# Side chains at an antibody interface with an ArsR family regulator

The target was a bacterial ArsR family transcriptional regulator.

Target sequence: MTEAINKKDLKQSYKDSPTTAGIYLIANTQTGHKLLASAANAQGVLNRHLFELKFGQHRNKALQQAWNQYGEPAFEFTVLEKVKPDEQNVKAALEKLLETWQQKLRIAHEHSY

Starting antibody Fv: VH: QVQLQESGPGLVKPSETLSLTCTVSGFPVSKYVLHWVRQAPGKGLEWLGVIRSDRSTDYNTPFTSRLTISVDTSKNQFSLKLSSVTAADTAVYYCARGGIFGISHWGQGTLVTVSS VL: EIVLTQSPDFQSVTPKEKVTITCRASQSILVYLHWYQQKPDQSPKLLIKVAVVLVSGIPSRFSGSGSGTDFTLTINSLEAEDAATYYCQQSDRFPWTFGQGTKLEIK

Predicted starting complex, target first:
């Protein structure tokens, strides 16, 4: 693979990205287990999750174990919704969006990573 | 790239078993959630059933006694058998890949006509 | 089983107009509803997943909305290539079901 992304360029891309705060989902399509979370840069955090899972170093042990067992093809990574660009209180908006999506998806405790 | 291709007889006699094979390339059948869906001529889509990586299945209610979905990992294929067919089973049959977030990859479909 | 009822069954539309297709579920399916496009003699193509998420590669003129029992697919400036039949499909519970379809034609 000829991906020549140095760490400075990746770090700068994260800061300058038009990507905004939002709600993201990692889902095991075979078992229904999900990780639903908010982030100041939803796509960037998803990319970091993918990187950590591929290298076997993800801190969420249940997610890493499922990744190892079912493989990358079982998983979907999705940005569900972004905070609007003109939002003045991003933290509060993320909290409300996360609560809303928890209700929309009705994720049971036993199906959470 | 990812491809699914249905194959099998285009004509099946009433009361016999319809047997189709989906040959897959670009991914291993053993690691994905796989479906059969059909569409009678001029009609809408009808979900038939699913098979998972652990070989568990779920079938649409009218088909629970007649439908079998199975996987052959060595050939990278999965198959459908539908017994005791009638003219009502005439349809285009699609094999497909996807999960609870939608069926993202579809075969091209194969027409099966049930006729004496 | 969950019945999905689409409206309208058929619509003849002028290019550049906004098109709205609805899908009503007989019971709540939360956001586990997906939209497909099927052109004549072709396989279905996933457009929208999870009620609202546009699939990569699908034009931005397509959008989805709704939750619970009422869902909408919107085409926000119809193009000639959008002439097709559109299906909603739920994945909340087995058996999975499709709506009956909505055929769009260009005037």
């Amino acid at each position: 693979m000829t991906e020549a992304i140095n760490k400075k360029d990746l770090k700068q891309s994260y800061k300058d990205s038009p990507t905004t705060a939002g709600i993201y989902l990692i889902a095991n399509t075979q078992t229904g287990h999900k990780l639903l979370a908010s982030a100041a840069n939803a796509q960037g955090v998803l990319n970091r999750h993918l990187f950590e899972l591929k290298f076997g170093q993800h801190r969420n042990k249940a997610l890493q174990q499922a990744w190892n067992q079912y493989g990358e093809p079982a998983f979907e990574f999705t940005v569900l919704e972004k905070v609007k660009p003109d939002e003045q209180n991003v933290k509060a908006a993320l909290e409300k969006l996360l609560e809303t999506w928890q209700q929309k998806l009705r994720i049971a405790h036993e199906h959470s990573y | 790239q990812v491809q699914l291709q249905e194959s099998g007889p285009g004509l099946v006699k009433p009361s016999e078993t319809l047997s189709l094979t989906c040959t897959v390339s670009g991914f291993p059948v053993s690691k994905y959630v796989l479906h059969w869906v059909r569409q009678a001529p001029g009609k809408g889509l009808e979900w038939l059933g699913v098979i998972r990586s652990d070989r568990s299945t779920d079938y649409n209610t009218p088909f629970t006694s007649r439908l079998t979905i199975s996987v052959d990992t060595s050939k990278n294929q999965f198959s459908l058998k539908l017994s005791s067919v009638t003219a009502a089973d005439t349809a285009v049959y699609y094999c497909a890949r996807g999960g609870i977030f939608g069926i993202s990859h579809w075969g091209q479909g194969t027409l099966v006509t049930v006729s004496s | 089983e969950i019945v999905l009822t689409q409206s309208p069954d058929f619509q003849s539309v002028t290019p550049k107009e906004k098109v709205t297709i609805t899908c009503r579920a007989s019971q709540s399916i939360l956001v586990y509803l997906h939209w497909y496009q099927q052109k004549p003699d072709q396989s279905p193509k996933l457009l929208i997943k999870v009620a609202v998420v546009l699939v990569s590669g699908i034009p931005s003129r397509f959008s989805g909305s709704g939750s619970g029992t009422d869902f909408t697919l919107t085409i926000n400036s119809l193009e000639a290539e959008d002439a097709a039949t559109y299906y909603c499909q739920q994945s909340d519970r087995f058996p999975w079901t499709f709506g009956q379809g909505t055929k769009l034609e260009i005037k």

All structures and effects described here are a model's predictions, unverified by experiment.

## HC CDR3 and LC CDR1

The first variant made two changes in CDR3 of the heavy chain (HC), p.Ile100Val and p.Ile103Leu, with residues numbered sequentially along each chain. HC Ile100 had only grazed target Lys34, and HC Ile103 had no lasting contact with the target. Predicted binding was stronger, and the variant became the current lead.

Neither new residue held a steady contact, although Val31 of the light chain (LC) now rested against target Leu105. Small differences in hydrophobic shape may have helped the loop settle, but the contacts offered no clear explanation, and neither change could be credited alone.

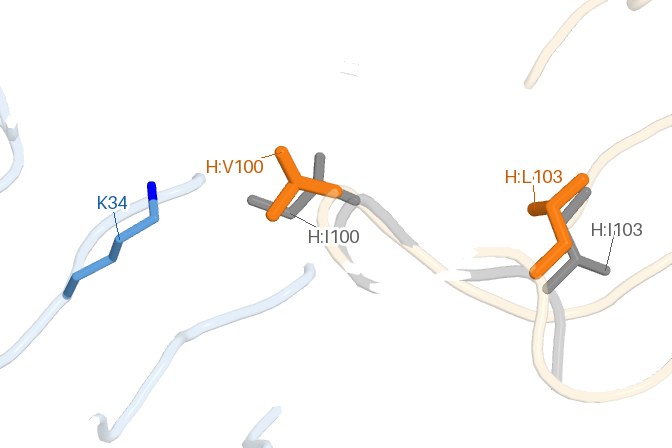
HC p.Ile100Val and p.Ile103Leu with target Lys34, showing old side chains in gray, new ones in orange and the target in blue. Only one of the repeated predictions is pictured each time, with dashes for its possible hydrogen bonds; a bond that most other predictions lack is treated as absent in the text.

In LC CDR1, p.Tyr32Phe removed the hydroxyl from a tyrosine that lay against target Leu105 and hydrogen-bonded to its backbone. This was predicted to impair binding severely, and the tyrosine stayed. The antibody could no longer be placed reliably on the target. Since phenylalanine keeps the aromatic ring, the missing hydrogen bond was the likely cause.

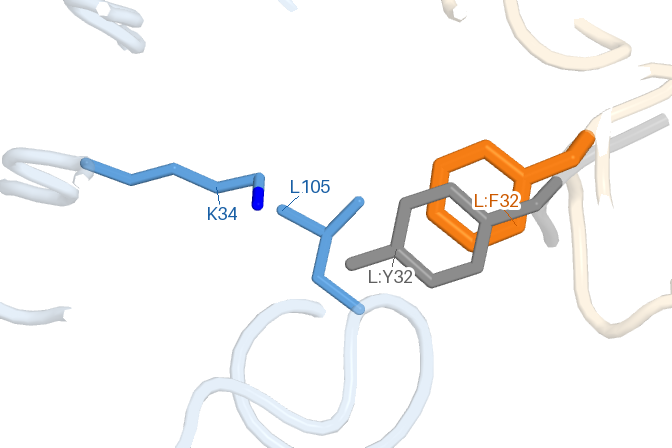
LC p.Tyr32Phe with target Lys34 and Leu105.

HC p.Phe101Leu replaced a ring that touched target Leu25, Ala27, Lys34 and Glu76, all on the target's strands. Predicted binding was much stronger, and the change joined the current lead.

The leucine kept the contacts with target Leu25 and Glu76, while HC Val33 gained one with target Thr29. A smaller, more flexible hydrophobic side chain probably fitted this surface more comfortably and let the neighboring loop approach. Fit appeared to matter more than how widely the side chain reached.

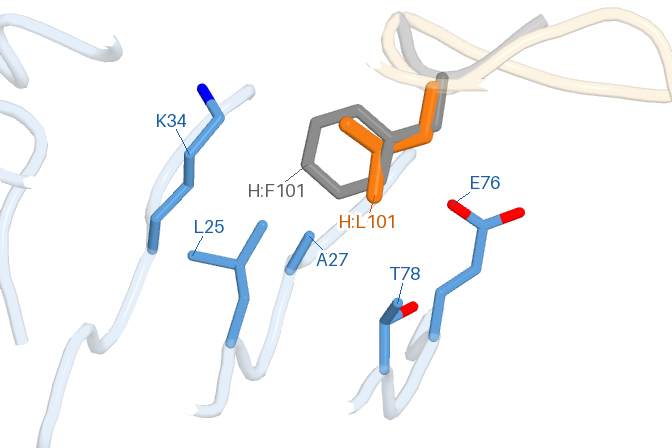
HC p.Phe101Leu with target Leu25, Ala27, Lys34, Glu76 and Thr78.

The next variant combined HC p.Leu101Tyr with LC p.Leu30Val. The HC leucine had sat against target Leu25 and Glu76, and the LC leucine against target Arg106. Predicted binding was far weaker, so both leucines were retained. No dependable bound structure emerged. Returning a large ring to HC 101 may have crowded the strands, though the shorter LC side chain could also have contributed.

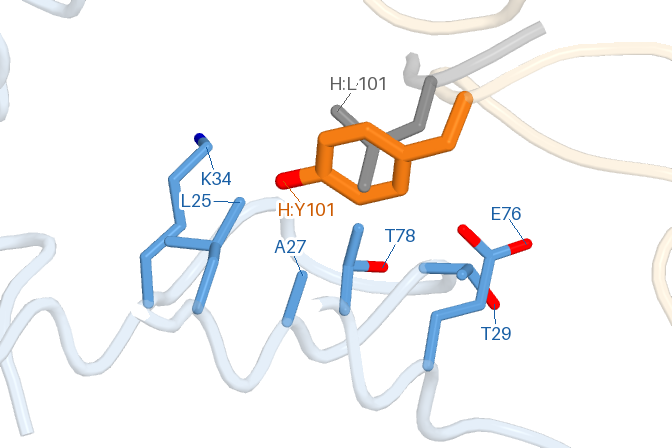
HC p.Leu101Tyr with target Leu25, Ala27, Thr29, Lys34, Glu76 and Thr78.

LC p.Tyr32Val put a short, branched side chain in place of the tyrosine that packed against and hydrogen-bonded to target Leu105. It was predicted to impair binding greatly and was set aside. The antibody's position became uncertain, plausibly because valine offers neither the broad face of a ring nor a polar tip to reach the target backbone.

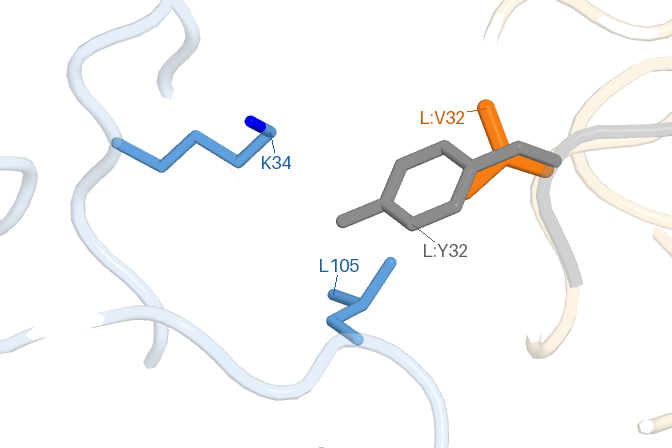
LC p.Tyr32Val with target Lys34 and Leu105.

## HC CDR1 and LC CDR2

The heavy chain had its own Tyr32, resting on target Pro73, and HC p.Tyr32His gave it a smaller, more polar ring. Predicted binding was essentially unchanged, and the current lead kept its tyrosine.

The histidine only brushed target Gln30 and Pro73, and HC Lys31 lost its backbone hydrogen bond to Gln30. Meanwhile, HC Phe27 came against target Pro73, and HC Arg97 hydrogen-bonded to that proline's backbone. These gains and losses may have roughly canceled.

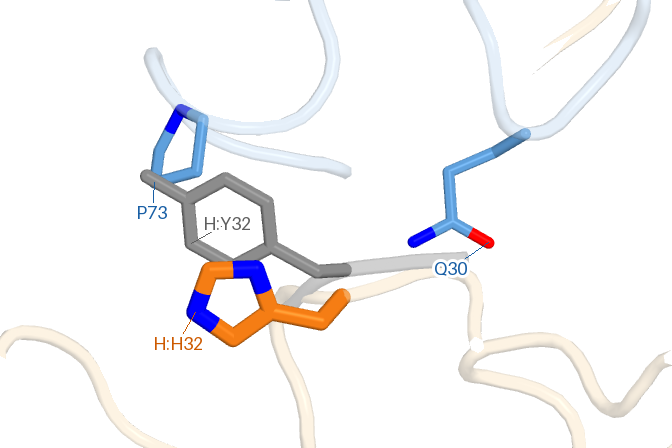
HC p.Tyr32His with target Gln30 and Pro73.

In LC CDR2, p.Val50Trp enlarged a residue that touched Trp101 on a target helix. Predicted binding fell sharply, and the change was dropped. There was no reliable complex to inspect. Tryptophans can stack favorably, but a space that accommodated valine probably had too little room for an indole ring.

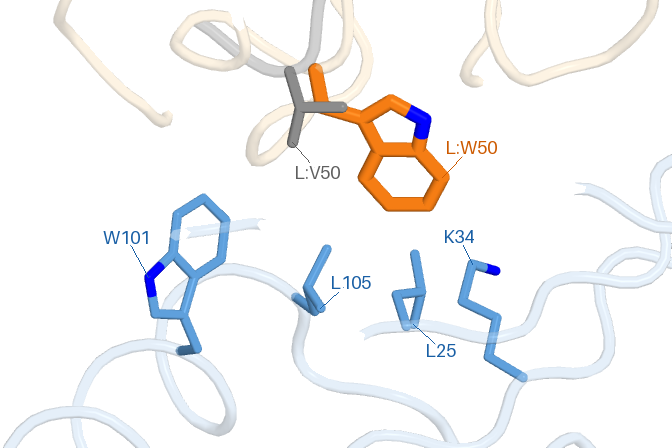
LC p.Val50Trp with target Leu25, Lys34, Trp101 and Leu105.

HC p.Tyr32Lys came together with LC p.Val53Phe, altering residues that contacted target Pro73 and Leu80, respectively. The pair was predicted to impair binding heavily and was not kept. The model found no convincing arrangement of the partners. Lysine lacks a flat surface to lay against proline, and phenylalanine may have been too bulky beside target Leu80, but their effects could not be separated.

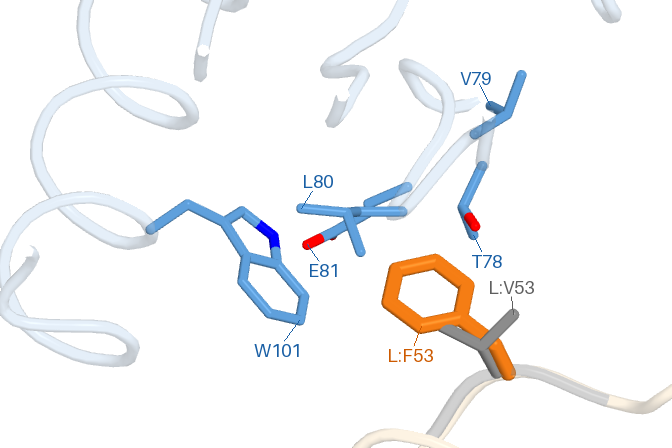
LC p.Val53Phe, overlaid on the current lead's pose, with target Thr78, Val79, Leu80, Glu81 and Trp101.

## Around target Arg106, Gln30 and Leu105

LC p.Leu30Gly removed the side chain that leaned on target Arg106. Predicted binding was weaker, and the leucine remained.

Glycine made only glancing contact with target Lys104 and Arg106. LC Asp92 gained a salt bridge to Arg106, but the like charge of LC Arg93 also came close to it. Arginine has a hydrocarbon stem that leucine can cover, and the new salt bridge apparently did not make up for the lost packing and possible repulsion. Glycine may also have loosened the loop.

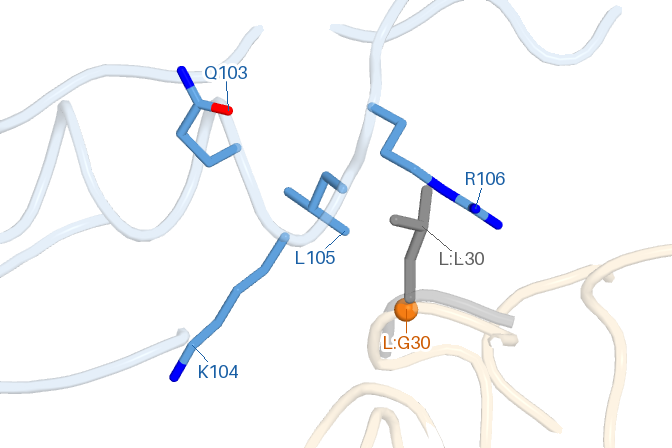
LC p.Leu30Gly with target Gln103, Lys104, Leu105 and Arg106.

Another variant lengthened residue 53 in both chains, through HC p.Ser53Gln and LC p.Val53Leu. The serine had hydrogen-bonded to target Gln30 through its backbone and side chain, while the valine had touched target Leu80. Predicted binding was much weaker, and neither change was carried forward. The binding geometry was unresolved. Glutamine may have overshot a partner that serine reached neatly, or leucine may have fitted poorly in the valine's place.

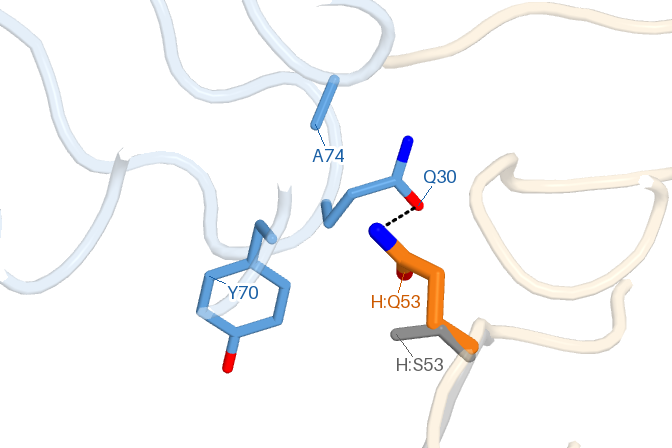
HC p.Ser53Gln with target Gln30, Tyr70 and Ala74.

LC p.Leu30Glu introduced a negative charge where leucine had packed against the positive target Arg106. This was predicted to impair binding severely, leaving the current lead as it was. No trustworthy complex was obtained, so there was no evidence of a salt bridge. Taken with the glycine variant, the result suggested that this position favored hydrophobic cover over an opposite charge, which is costly to strip of water.

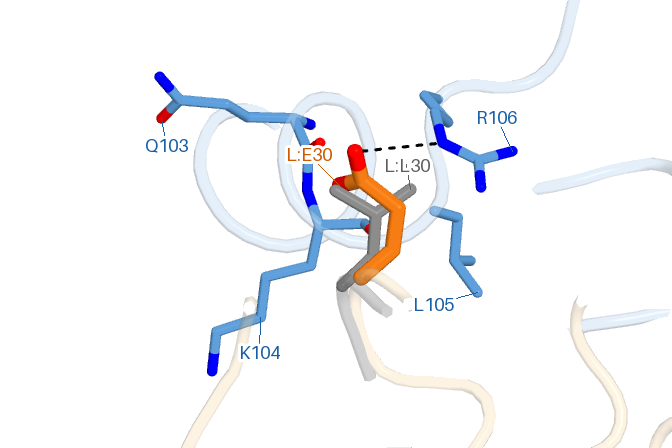
LC p.Leu30Glu with target Gln103, Lys104, Leu105 and Arg106.

HC p.Leu101Arg and LC p.Tyr32His then replaced the leucine beside target Leu25 and Glu76 and the tyrosine bonded to target Leu105. Predicted binding dropped steeply, and both changes were discarded. The antibody had no well-defined placement. Arginine might have brought charge too near the nonpolar target Leu25, and histidine might have been too short to preserve the hydrogen bond. Either could have accounted for the outcome.

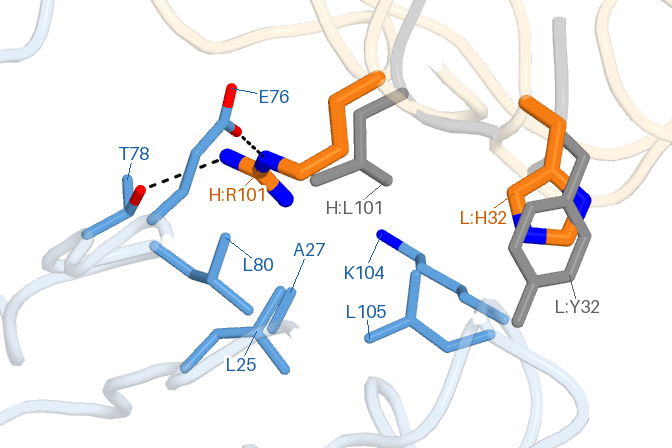
HC p.Leu101Arg and LC p.Tyr32His with target Leu25, Ala27, Glu76, Thr78, Leu80, Lys104 and Leu105.

LC p.Tyr32Asp exchanged the same tyrosine at target Leu105 for a small acidic residue. Predicted binding was far weaker, and the change was left behind. Again the complex could not be modeled with confidence. Aspartate has no ring and, when charged, cannot donate a side-chain hydrogen bond. All the replacements here were consistent with a need for a hydroxyl held at tyrosine's reach.

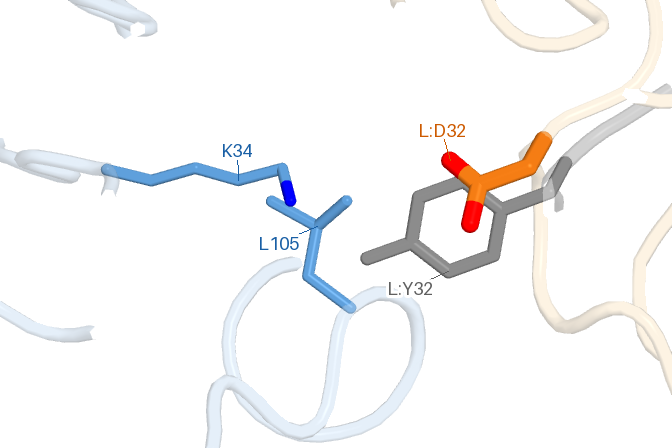
LC p.Tyr32Asp with target Lys34 and Leu105.

## The CDR1 and CDR3 loops and the LC framework

HC p.Tyr32Asp was paired with HC p.Leu101Ile. The tyrosine had contacted target Pro73, and the leucine target Leu25 and Glu76. Together the changes were predicted to impair binding, and neither was adopted.

The aspartate made no stable contact, while the isoleucine lay against target Glu76 and Thr78. HC Phe27 reached target Pro73, but HC Lys31 lost its hold on target Gln30 and Pro73, and HC Val33 parted from target Thr29. A looser HC CDR1 was a plausible cause, although either change could have produced it.

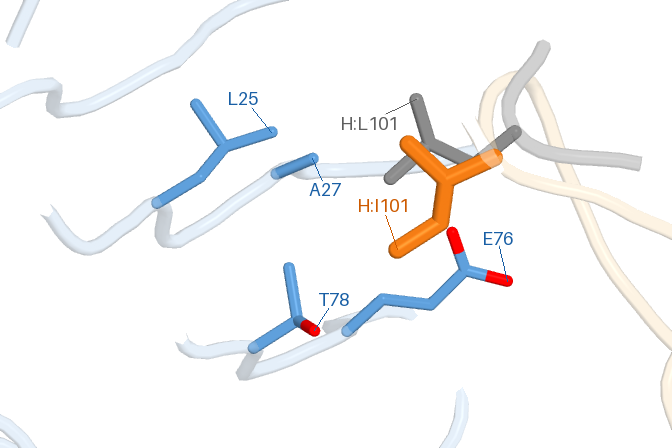
HC p.Leu101Ile with target Leu25, Ala27, Glu76 and Thr78.

In LC CDR3, p.Ser91Asn altered a residue with no persistent target contact. It was predicted to improve binding and became part of the current lead.

The asparagine did not engage the target either. Across the interface, HC Phe27 gained contacts with target Glu72 and Pro73, HC Arg97 hydrogen-bonded to the Pro73 backbone, and HC Leu101 lost touch with target Leu25. The effect was presumably indirect, perhaps an adjustment in how the two antibody chains sat together.

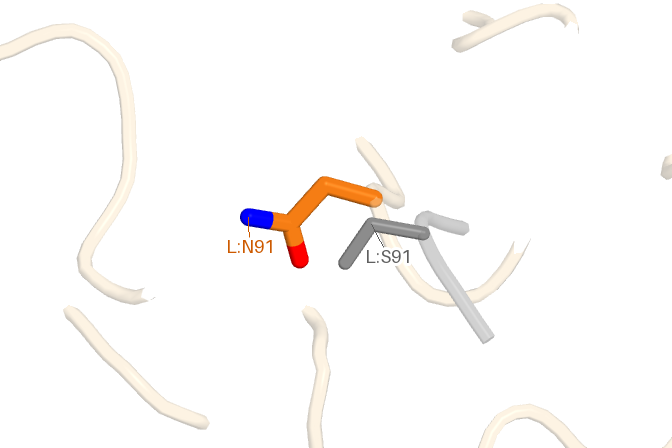
Close-up of LC p.Ser91Asn, with no target residue near enough to be drawn.

HC p.Phe27Glu and LC p.Val31Trp followed. The phenylalanine had rested on target Glu72 and Pro73, and the valine on target Lys104 and Leu105. Predicted binding was much weaker, so the current lead stood.

The glutamate retained only target Pro73, and the tryptophan only target Lys104. Repulsion from target Glu72 and a poor fit for the large indole were both reasonable explanations, but neither change was tested alone.

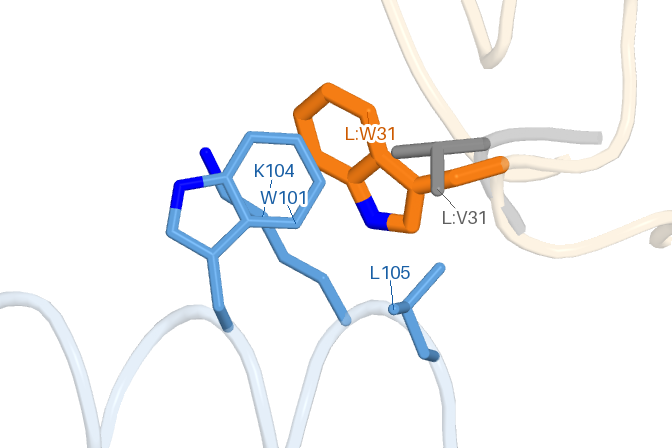
LC p.Val31Trp with target Trp101, Lys104 and Leu105.

In the framework, LC p.Lys49Leu replaced a lysine that hydrogen-bonded to target Thr78. Predicted binding stayed about the same, and the lysine was kept. Leucine merely skimmed Thr78, and HC Phe27 lost its contact with target Glu72. The lysine's hydrogen bond probably contributed little overall, as often happens when water can satisfy the same groups.

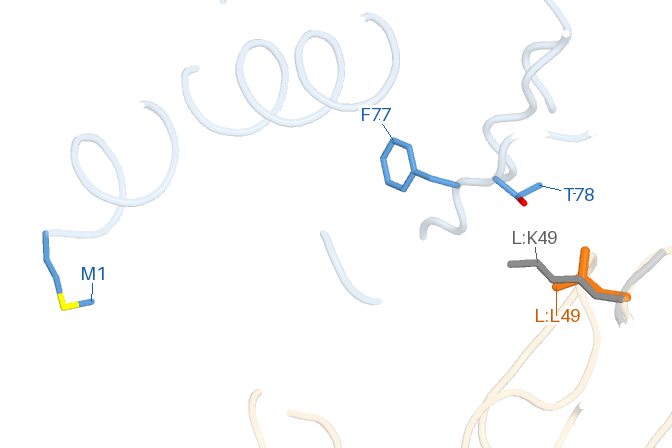
LC p.Lys49Leu with target Met1, Phe77 and Thr78.

HC p.Gly99Leu and p.Ser104Leu added hydrophobic bulk to CDR3. The glycine's backbone had hydrogen-bonded to target Glu76, whereas the serine had no regular partner on the target. The pair made no clear difference to predicted binding and was not taken up.

HC Leu99 packed against target Thr29 and Glu76, while HC Leu104 found no steady contact. HC Val100 traded target Lys34 for Thr29, LC Lys49 gained a salt bridge to target Glu76 and packing against Thr78, and HC Phe27 left target Glu72. The new contacts seemed only to offset those given up.

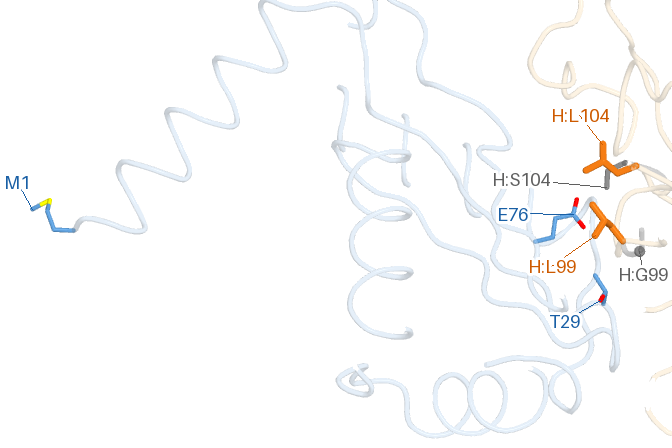
HC p.Gly99Leu and p.Ser104Leu with target Met1, Thr29 and Glu76.

## The whole interface

The best design overall carried HC p.Ile100Val, p.Phe101Leu and p.Ile103Leu, together with LC p.Ser91Asn. Its predicted binding was far stronger than that of the starting antibody, and its interface was modeled with confidence.

Final antibody Fv: VH: QVQLQESGPGLVKPSETLSLTCTVSGFPVSKYVLHWVRQAPGKGLEWLGVIRSDRSTDYNTPFTSRLTISVDTSKNQFSLKLSSVTAADTAVYYCARGGVLGLSHWGQGTLVTVSS VL: EIVLTQSPDFQSVTPKEKVTITCRASQSILVYLHWYQQKPDQSPKLLIKVAVVLVSGIPSRFSGSGSGTDFTLTINSLEAEDAATYYCQQNDRFPWTFGQGTKLEIK

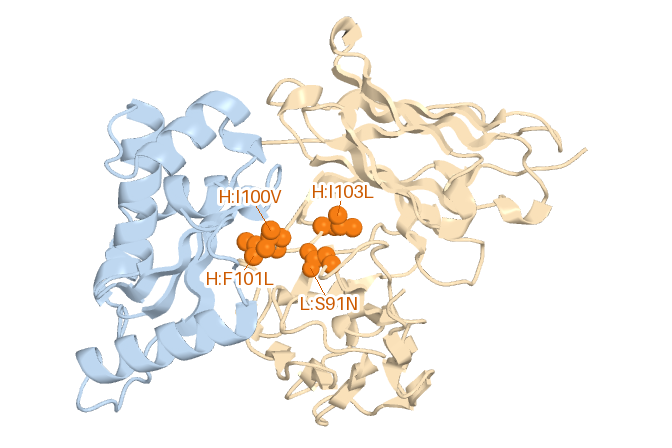
The final complex, with the target in pale blue, the antibody in pale orange and the side chains that differ from the start as orange spheres.

Along the target's strands, the predictions favored an HC CDR3 whose backbone at positions 99 to 101 hydrogen-bonded to target Glu76, with a medium-sized hydrophobic side chain at HC 101, where leucine far outdid phenylalanine. Nearby, the rings of HC Phe27 and Tyr32 covered target Pro73, though histidine was tolerated at HC 32. HC Arg97 bonded to that proline's backbone, and the small, polar HC Ser53 joined the backbone of HC Lys31 in holding target Gln30.

On the light chain, the predictions favored tyrosine at LC 32 for target Leu105, leucine at LC 30 for target Arg106, and compact valines in CDR2 near target Trp101 and Leu80. Asparagine was preferred to serine at LC 91 despite making no direct contact. The predictions argued against removing the LC Tyr32 hydroxyl, putting glycine or glutamate at LC 30, and placing large rings at HC 101 or LC 50, where smaller aliphatic side chains suited this target better.